The starting design was a nanobody modelled against a toxin from Verrucomicrobiales, with its CDR2 and nearby framework resting on the toxin's helices and its CDR3 reaching toward the N-terminal strand.

Target sequence: MTFRLSHAALEDLQSIDDYTVQTWDAEQADRYLAMIWATFERIAKHPTRWRIRADLHQDCRICFSGRHAILYRLQDGAIEIARVLHDAMDFPVHASDLFQGHE

Starting nanobody, numbered sequentially rather than by an antibody scheme: QVQLVETGGGLVQAGGSLRLSCAASGRPISDFYIAWFRQAPGTEREFVALILLKTPTFYADSVKGRFVISRDNDKNMAYLQMNSLKSEDTAIYYCGAVDPDSSFDGSPNGGIDYWGQGTQVTVSS

A model of the two together, with the target as the first chain:
């Protein structure tokens, strides 16, 4: 199964890189982001393996990678990666517009 | 609007290298995330590599360690360095741009807003 990244998820990845480079260094940021990306590929191989979070959106699933939660759904035979949020965030607050235009 | 033109494709023997270029015009390439996709005959267009605004780069498993995406904002260019080429790498390669300021568009290709016309890469054994 293929996956795609929403514009919001791409912005989340940019923000994670900015924070991680500032906190540690570019090499550690590269390794951390590569781990998250590999988790997207695992999601595409096992789309229904991870928990449903219907409280966020009825189609929403969540998979953790490092200190981040990957919020995704299955749609039209593909994976939509909607957000990549730090696990300390209040998901209802930070994911209120999840899958906009598809509700 | 931005226009993208790919160059650098051609015929190369397996194990060889090619460098693809993606020239942007109309808007600065620094405004965009840049991706490379490829399409072999009879297949869907597939993700190859992505570079965000700064340093983060991402690769498909099939090319990781062999391909390097980069950008040169001063020249308004993006590149795909392809090393250790295999016959399975034969495809039309497309450069794509994602505008971070545009609204979400449910595109199955990772939200690519602008596409180039593609350049053919053929790897012979």
């Amino acid at each position: 199964m293929t996956f795609r990244l929403s514009h919001a998820a791409l912005e989340d990845l940019q923000s994670i890189d900015d924070y991680t480079v500032q906190t540690w260094d570019a090499e550690q940021a590269d390794r951390y982001l590569a781990m998250i990306w590999a988790t997207f590929e695992r999601i595409a191989k096992h789309p229904t393996r991870w928990r449903i979070r219907a409280d966020l959106h009825q189609d929403c699933r969540i998979c953790f990678s490092g200190r981040h939660a990957i919020l995704y759904r299955l749609q039209d035979g593909a994976i939509e990666i909607a957000r990549v949020l730090h696990d300390a965030m209040d998901f209802p607050v930070h994911a209120s517009d999840l899958f906009q235009g598809h509700e | 609007q931005v226009q993208l033109v790919e160059t650098g494709g051609g015929l190369v023997q397996a194990g060889g290298s090619l460098r693809l270029s993606c020239a942007a015009s109309g808007r600065p390439i620094s405004d965009f995330y840049i991706a490379w996709f490829r399409q072999a005959p009879g297949t869907e267009r597939e993700f190859v590599a992505l570079i965000l605004l700064k340093t983060p780069t991402f690769y498909a498993d099939s090319v990781k360690g062999r391909f390097v995406i980069s950008r040169d904002n001063d020249k308004n260019m993006a590149y795909l360095q392809m090393n250790s080429l295999k016959s399975e790498d034969t495809a039309i390669y497309y450069c794509g741009a994602v505008d971070p300021d545009s609204s979400f568009d449910g595109s199955p290709n990772g939200g690519i807003d602008y596409w180039g016309q593609g350049t053919q890469v053929t790897v012979s054994s």

Binder Phe47, Leu50 and Phe58 gathered around target Trp37, with Phe58 also meeting target Leu13 and Leu33. In CDR1, Tyr33 lay against target Leu10. CDR2 hydrogen-bonded to target Gln14 and Asp17, and the CDR3 backbone to target Arg4 and His7. All structures and binding outcomes here were predicted from modelled interfaces, not measured.

The first step, T55N/S102G, increased predicted affinity and became the working design. In CDR2, Asn55 gave up the threonine's hydrogen bond to target Asp17, and in CDR3, Gly102 lost a backbone bond to target His7. The binder settled differently, however: its Ser103 met target Arg4, while its Phe104 reached target Trp37 and bonded backbone to backbone with target Leu5. Glycine's flexibility may have let the loop align with the strand, though neither swap was tested alone.

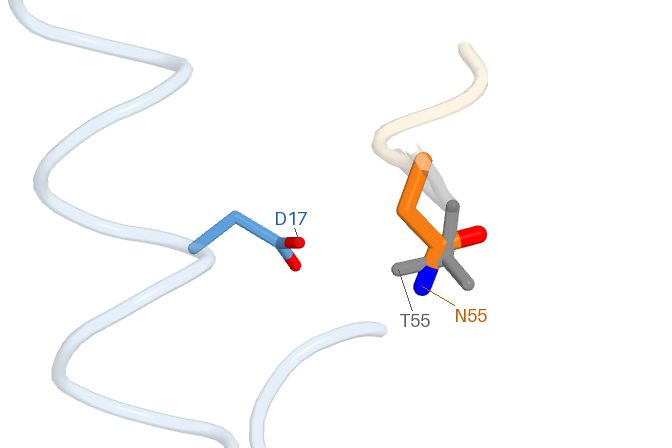
T55N beside target Asp17, with the old side chain in gray, the new one in orange and the target in blue. Each close-up shows one of several predicted models, with close polar atoms joined by dashes; the description keeps to bonds found in a majority of the models.

With S103R, the design was predicted to bind more weakly. Binder Ser103 had hydrogen-bonded to target Arg4 and rested against Ser6, whereas arginine only grazed target His7. The pose moved, and binder Phe104 lost target Leu5 and Trp37. A long, positive side chain probably fitted poorly beside the target's own arginine.

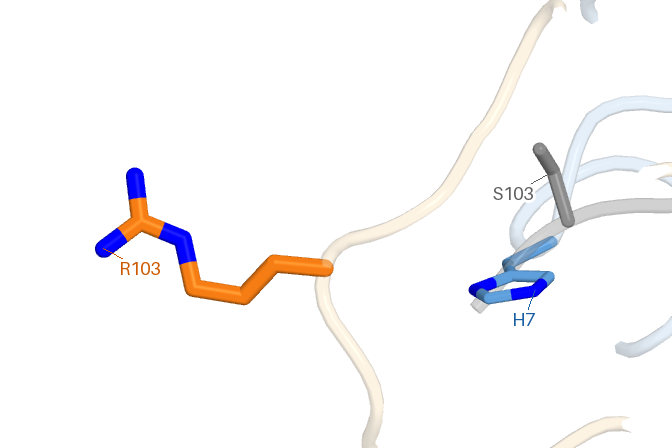
S103R with target His7, the old binder laid onto the new pose.

F104Y was predicted to be deleterious. In a shifted pose, binder Tyr104 lay against target His7, abandoning the contacts with target Leu5 and Trp37, and its loop neighbours left target Arg4. The added hydroxyl may have been hard to accommodate in the phenylalanine's nonpolar site.

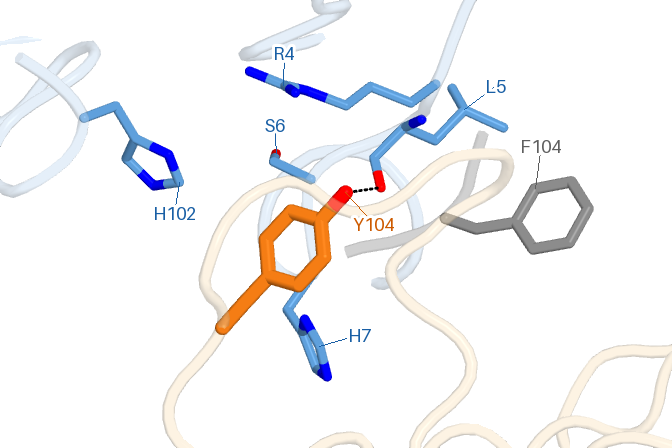
F104Y with target Arg4, Leu5, Ser6, His7 and His102, the old binder laid onto the new pose.

Predicted affinity fell sharply with F58L in CDR2. The phenylalanine had bridged target Leu33 and Trp37, which a smaller, nonaromatic side chain might do poorly. No reliable binding arrangement emerged, so the leucine's contacts could not be read.

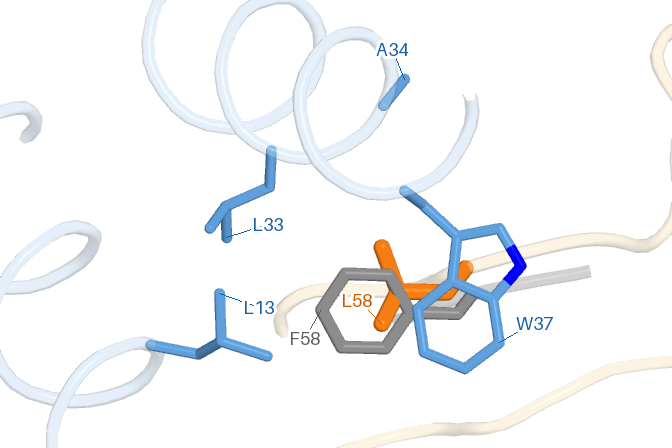
F58L with target Leu13, Leu33, Ala34 and Trp37.

The double swap L50F/F104G was predicted to bind much more weakly. As the binder moved, its framework position 50 traded target Trp37 for Leu10. Binder Gly104 bonded through its backbone to target His7 instead of Leu5 and had no ring to offer Trp37. Uncovering the tryptophan was a plausible cause, but the two swaps' shares could not be separated.

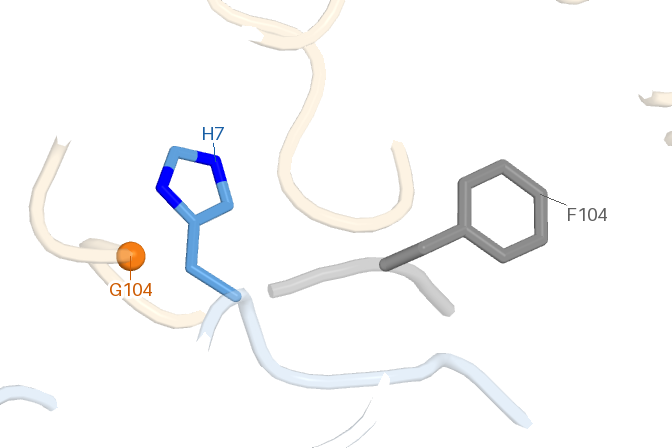
F104G with target His7, the old binder laid onto the new pose.

Y33H in CDR1 greatly increased predicted affinity and was carried forward. The tyrosine had pressed on target Leu10 and hydrogen-bonded to Gln14, while histidine only brushed them. A salt bridge from binder Lys54 to target Asp18 also disappeared. These losses did not explain the gain, although the smaller ring may have eased crowding.

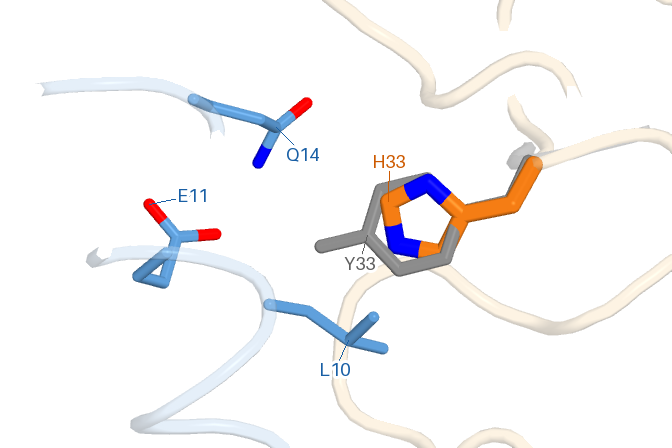
Y33H with target Leu10, Glu11 and Gln14.

H33N/P56L was predicted to be strongly deleterious. Binder Asn33 hardly reached target Leu10. In CDR2, Leu56 kept the proline's contact with target Asp17 but exchanged Gln14 for Leu13 and Leu33. The salt bridge from binder Lys54 returned, yet binder Leu53 lost its backbone bond to target Gln14. Proline's rigidity may have supported that bond, though either swap could have caused the decline.

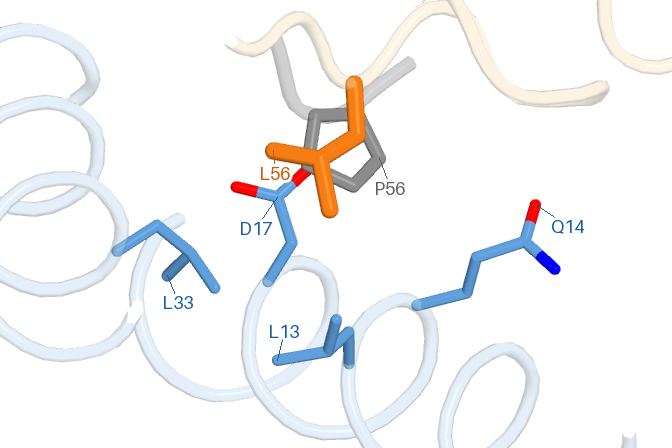
P56L with target Leu13, Gln14, Asp17 and Leu33.

F104L brought a large decrease in predicted affinity. Binder Phe104 had nestled among target Leu5, Leu10 and Trp37 while bonding to the Leu5 backbone, but leucine found no lasting contact. In the altered pose, binder His33 gained a hydrogen bond to target Glu11, without making up the loss. Hydrophobicity alone seemed insufficient here, suggesting a need for the flat phenyl ring.

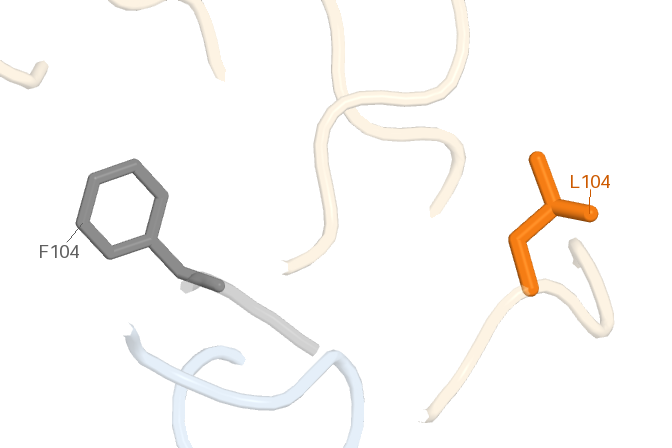
F104L, with the old binder laid onto the new pose.

S103G was predicted to be neutral, and the working design kept serine. Glycine gave up the hydrogen bond to target Arg4 and only skimmed the stretch from Arg4 to His7, along with Leu10. That bond was apparently dispensable. Taken with the arginine step, this suggested that small size mattered more at binder position 103.

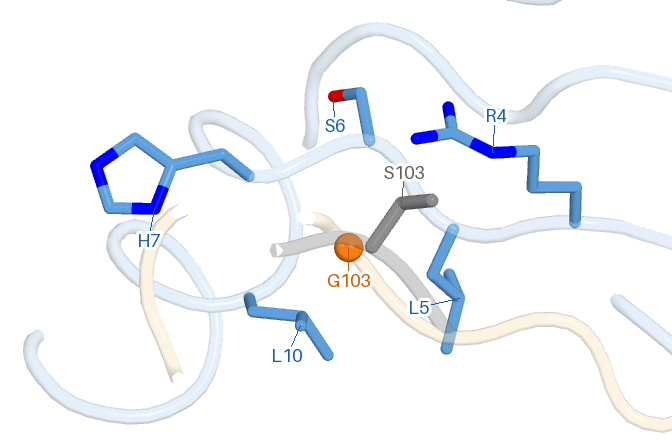
S103G with target Arg4, Leu5, Ser6, His7 and Leu10.

With G106V, the design was predicted to bind more tightly, and the swap was kept. Binder Gly106 had scarcely met target Thr2 and Phe3. Valine packed against both, reached target Trp37 and formed a main-chain hydrogen bond with the Phe3 backbone. Its branched side chain favors an extended conformation, so it probably lengthened CDR3's pairing with the target strand while covering more nonpolar surface.

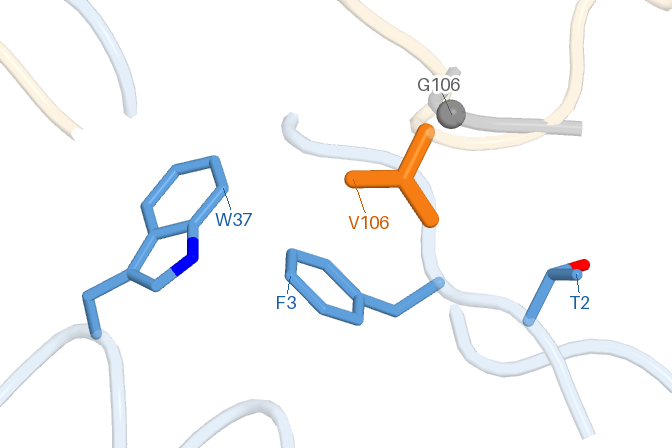
G106V with target Thr2, Phe3 and Trp37.

D101N left predicted affinity essentially unchanged and was not adopted. Aspartate and asparagine alike made only glancing contact with target His7, so the charge at this CDR3 position seemed to matter little.

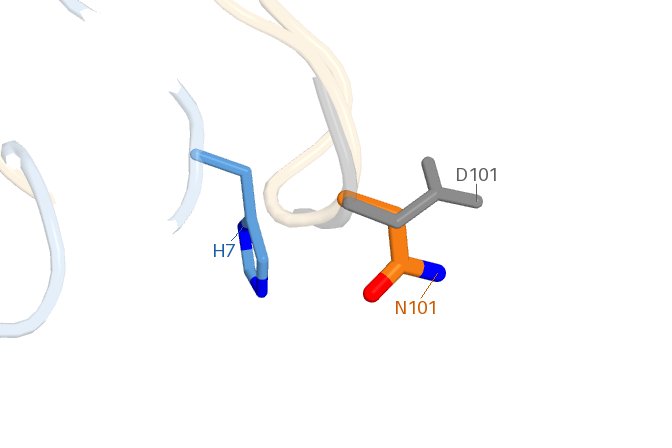
D101N with target His7.

F58W/F104A was predicted to bind far more weakly. Binder Trp58 retained target Leu13, Leu33 and Trp37 and added a hydrogen bond to the Leu33 backbone. Binder Ala104, however, lost target Leu5, Leu10 and Trp37, merely grazing target Gly101 as the pose changed. Earlier swaps at 104 made the missing ring a likely cause, and the tryptophan's own effect remained unknown.

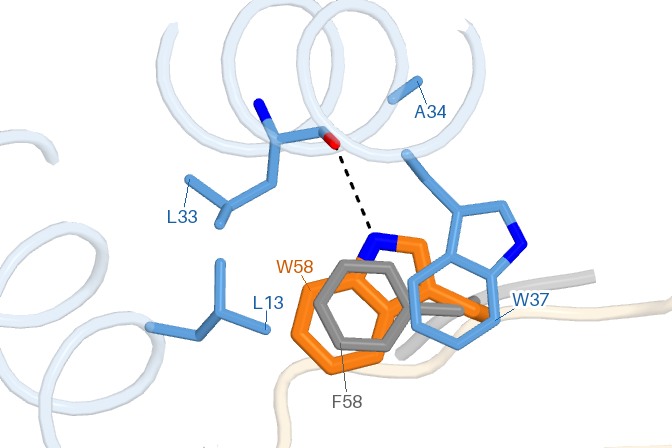
F58W with target Leu13, Leu33, Ala34 and Trp37.

Predicted affinity decreased with D105I. Isoleucine lay against target Arg4 as aspartate had, but binder Phe104 slipped off target Trp37 and binder Val106 off target Thr2. The swap may have disturbed the loop's fit, besides removing a negative charge near the arginine.

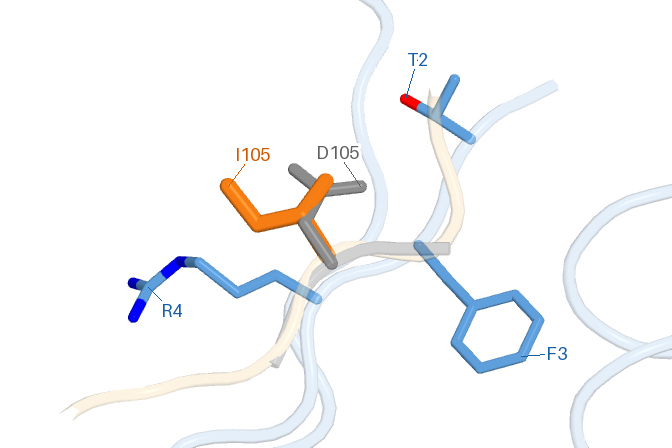
D105I with target Thr2, Phe3 and Arg4.

The CDR3 swap P100D was predicted to be neutral, so proline stayed. Both residues hydrogen-bonded to target His7 through the backbone, which probably explained why such different side chains served about equally.

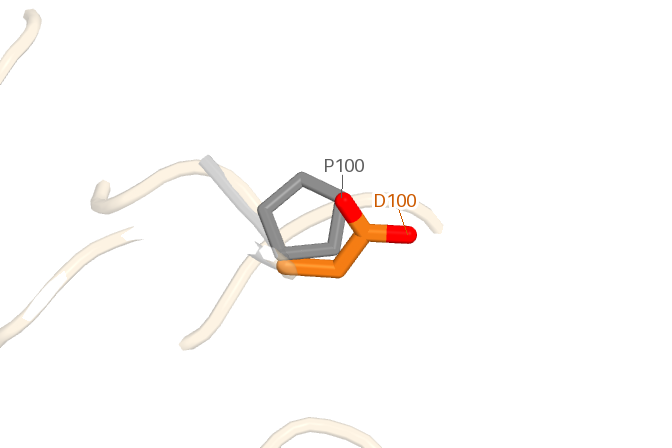
Close-up of P100D.

F58H was predicted to be highly deleterious. Histidine still touched target Leu33 and Trp37 but no longer reached Leu13. A smaller, more polar ring appeared to be a poor match for this hydrophobic patch.

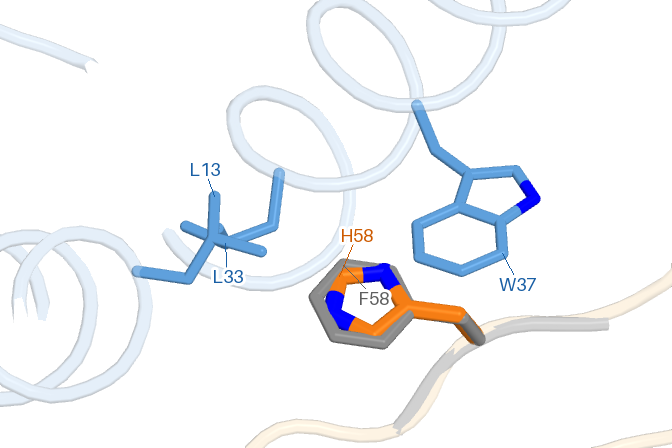
F58H with target Leu13, Leu33 and Trp37.

G102L lowered predicted affinity. Like glycine, leucine made only faint contact with target His7 and Leu10, and binder Phe104 lost its packing against target Trp37. The larger residue may have restricted the loop shape that seated the ring.

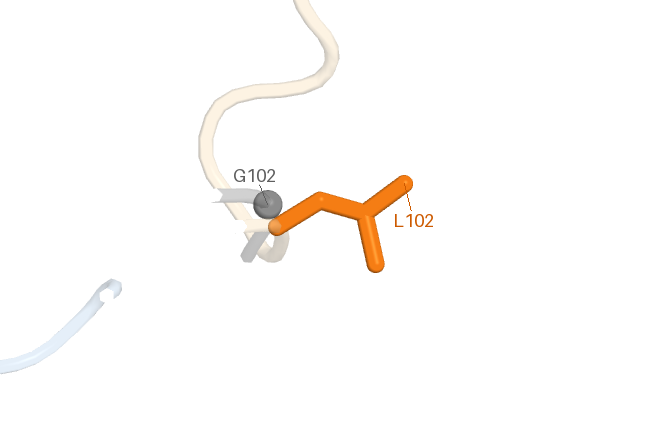
Close-up of G102L.

The best design overall carried Y33H/T55N/S102G/G106V. It was predicted to bind much more tightly than the start, with a confidently modelled interface.

Final sequence: QVQLVETGGGLVQAGGSLRLSCAASGRPISDFHIAWFRQAPGTEREFVALILLKNPTFYADSVKGRFVISRDNDKNMAYLQMNSLKSEDTAIYYCGAVDPDGSFDVSPNGGIDYWGQGTQVTVSS

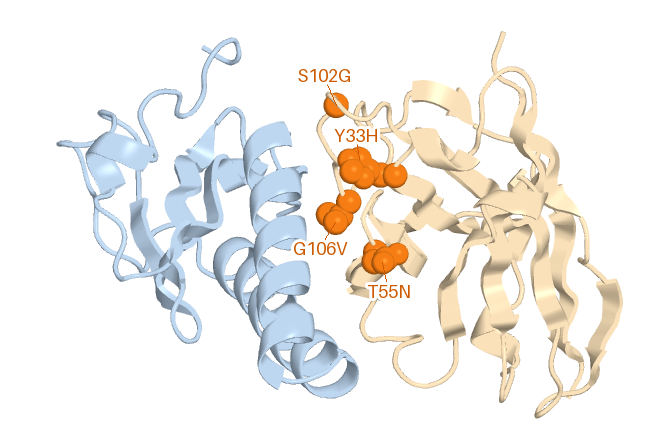
The whole final complex, with the target in pale blue, the binder in pale orange and the side chains that differ from the start as orange spheres.

For this target, the predictions favored a binder that surrounded target Trp37 with nonpolar side chains and paired its backbone with target Phe3 and Leu5. Binder Phe104 and Val106 did both jobs, while binder Phe58 spanned target Leu13, Leu33 and Trp37, supported by framework Phe47 and Leu50. Binder Leu52, Leu53, Lys54 and Pro56 held the helix around target Gln14.

Elsewhere on the binder, the predictions preferred histidine over tyrosine at 33, glycine at 102, a small residue at 103 and aspartate over isoleucine at 105, while 100 and 101 tolerated the swaps tried. They argued against bulk at 102 or 103, leucine or histidine at 58, and every tested replacement of Phe104, each of which cost CDR3 its backbone bond to target Leu5.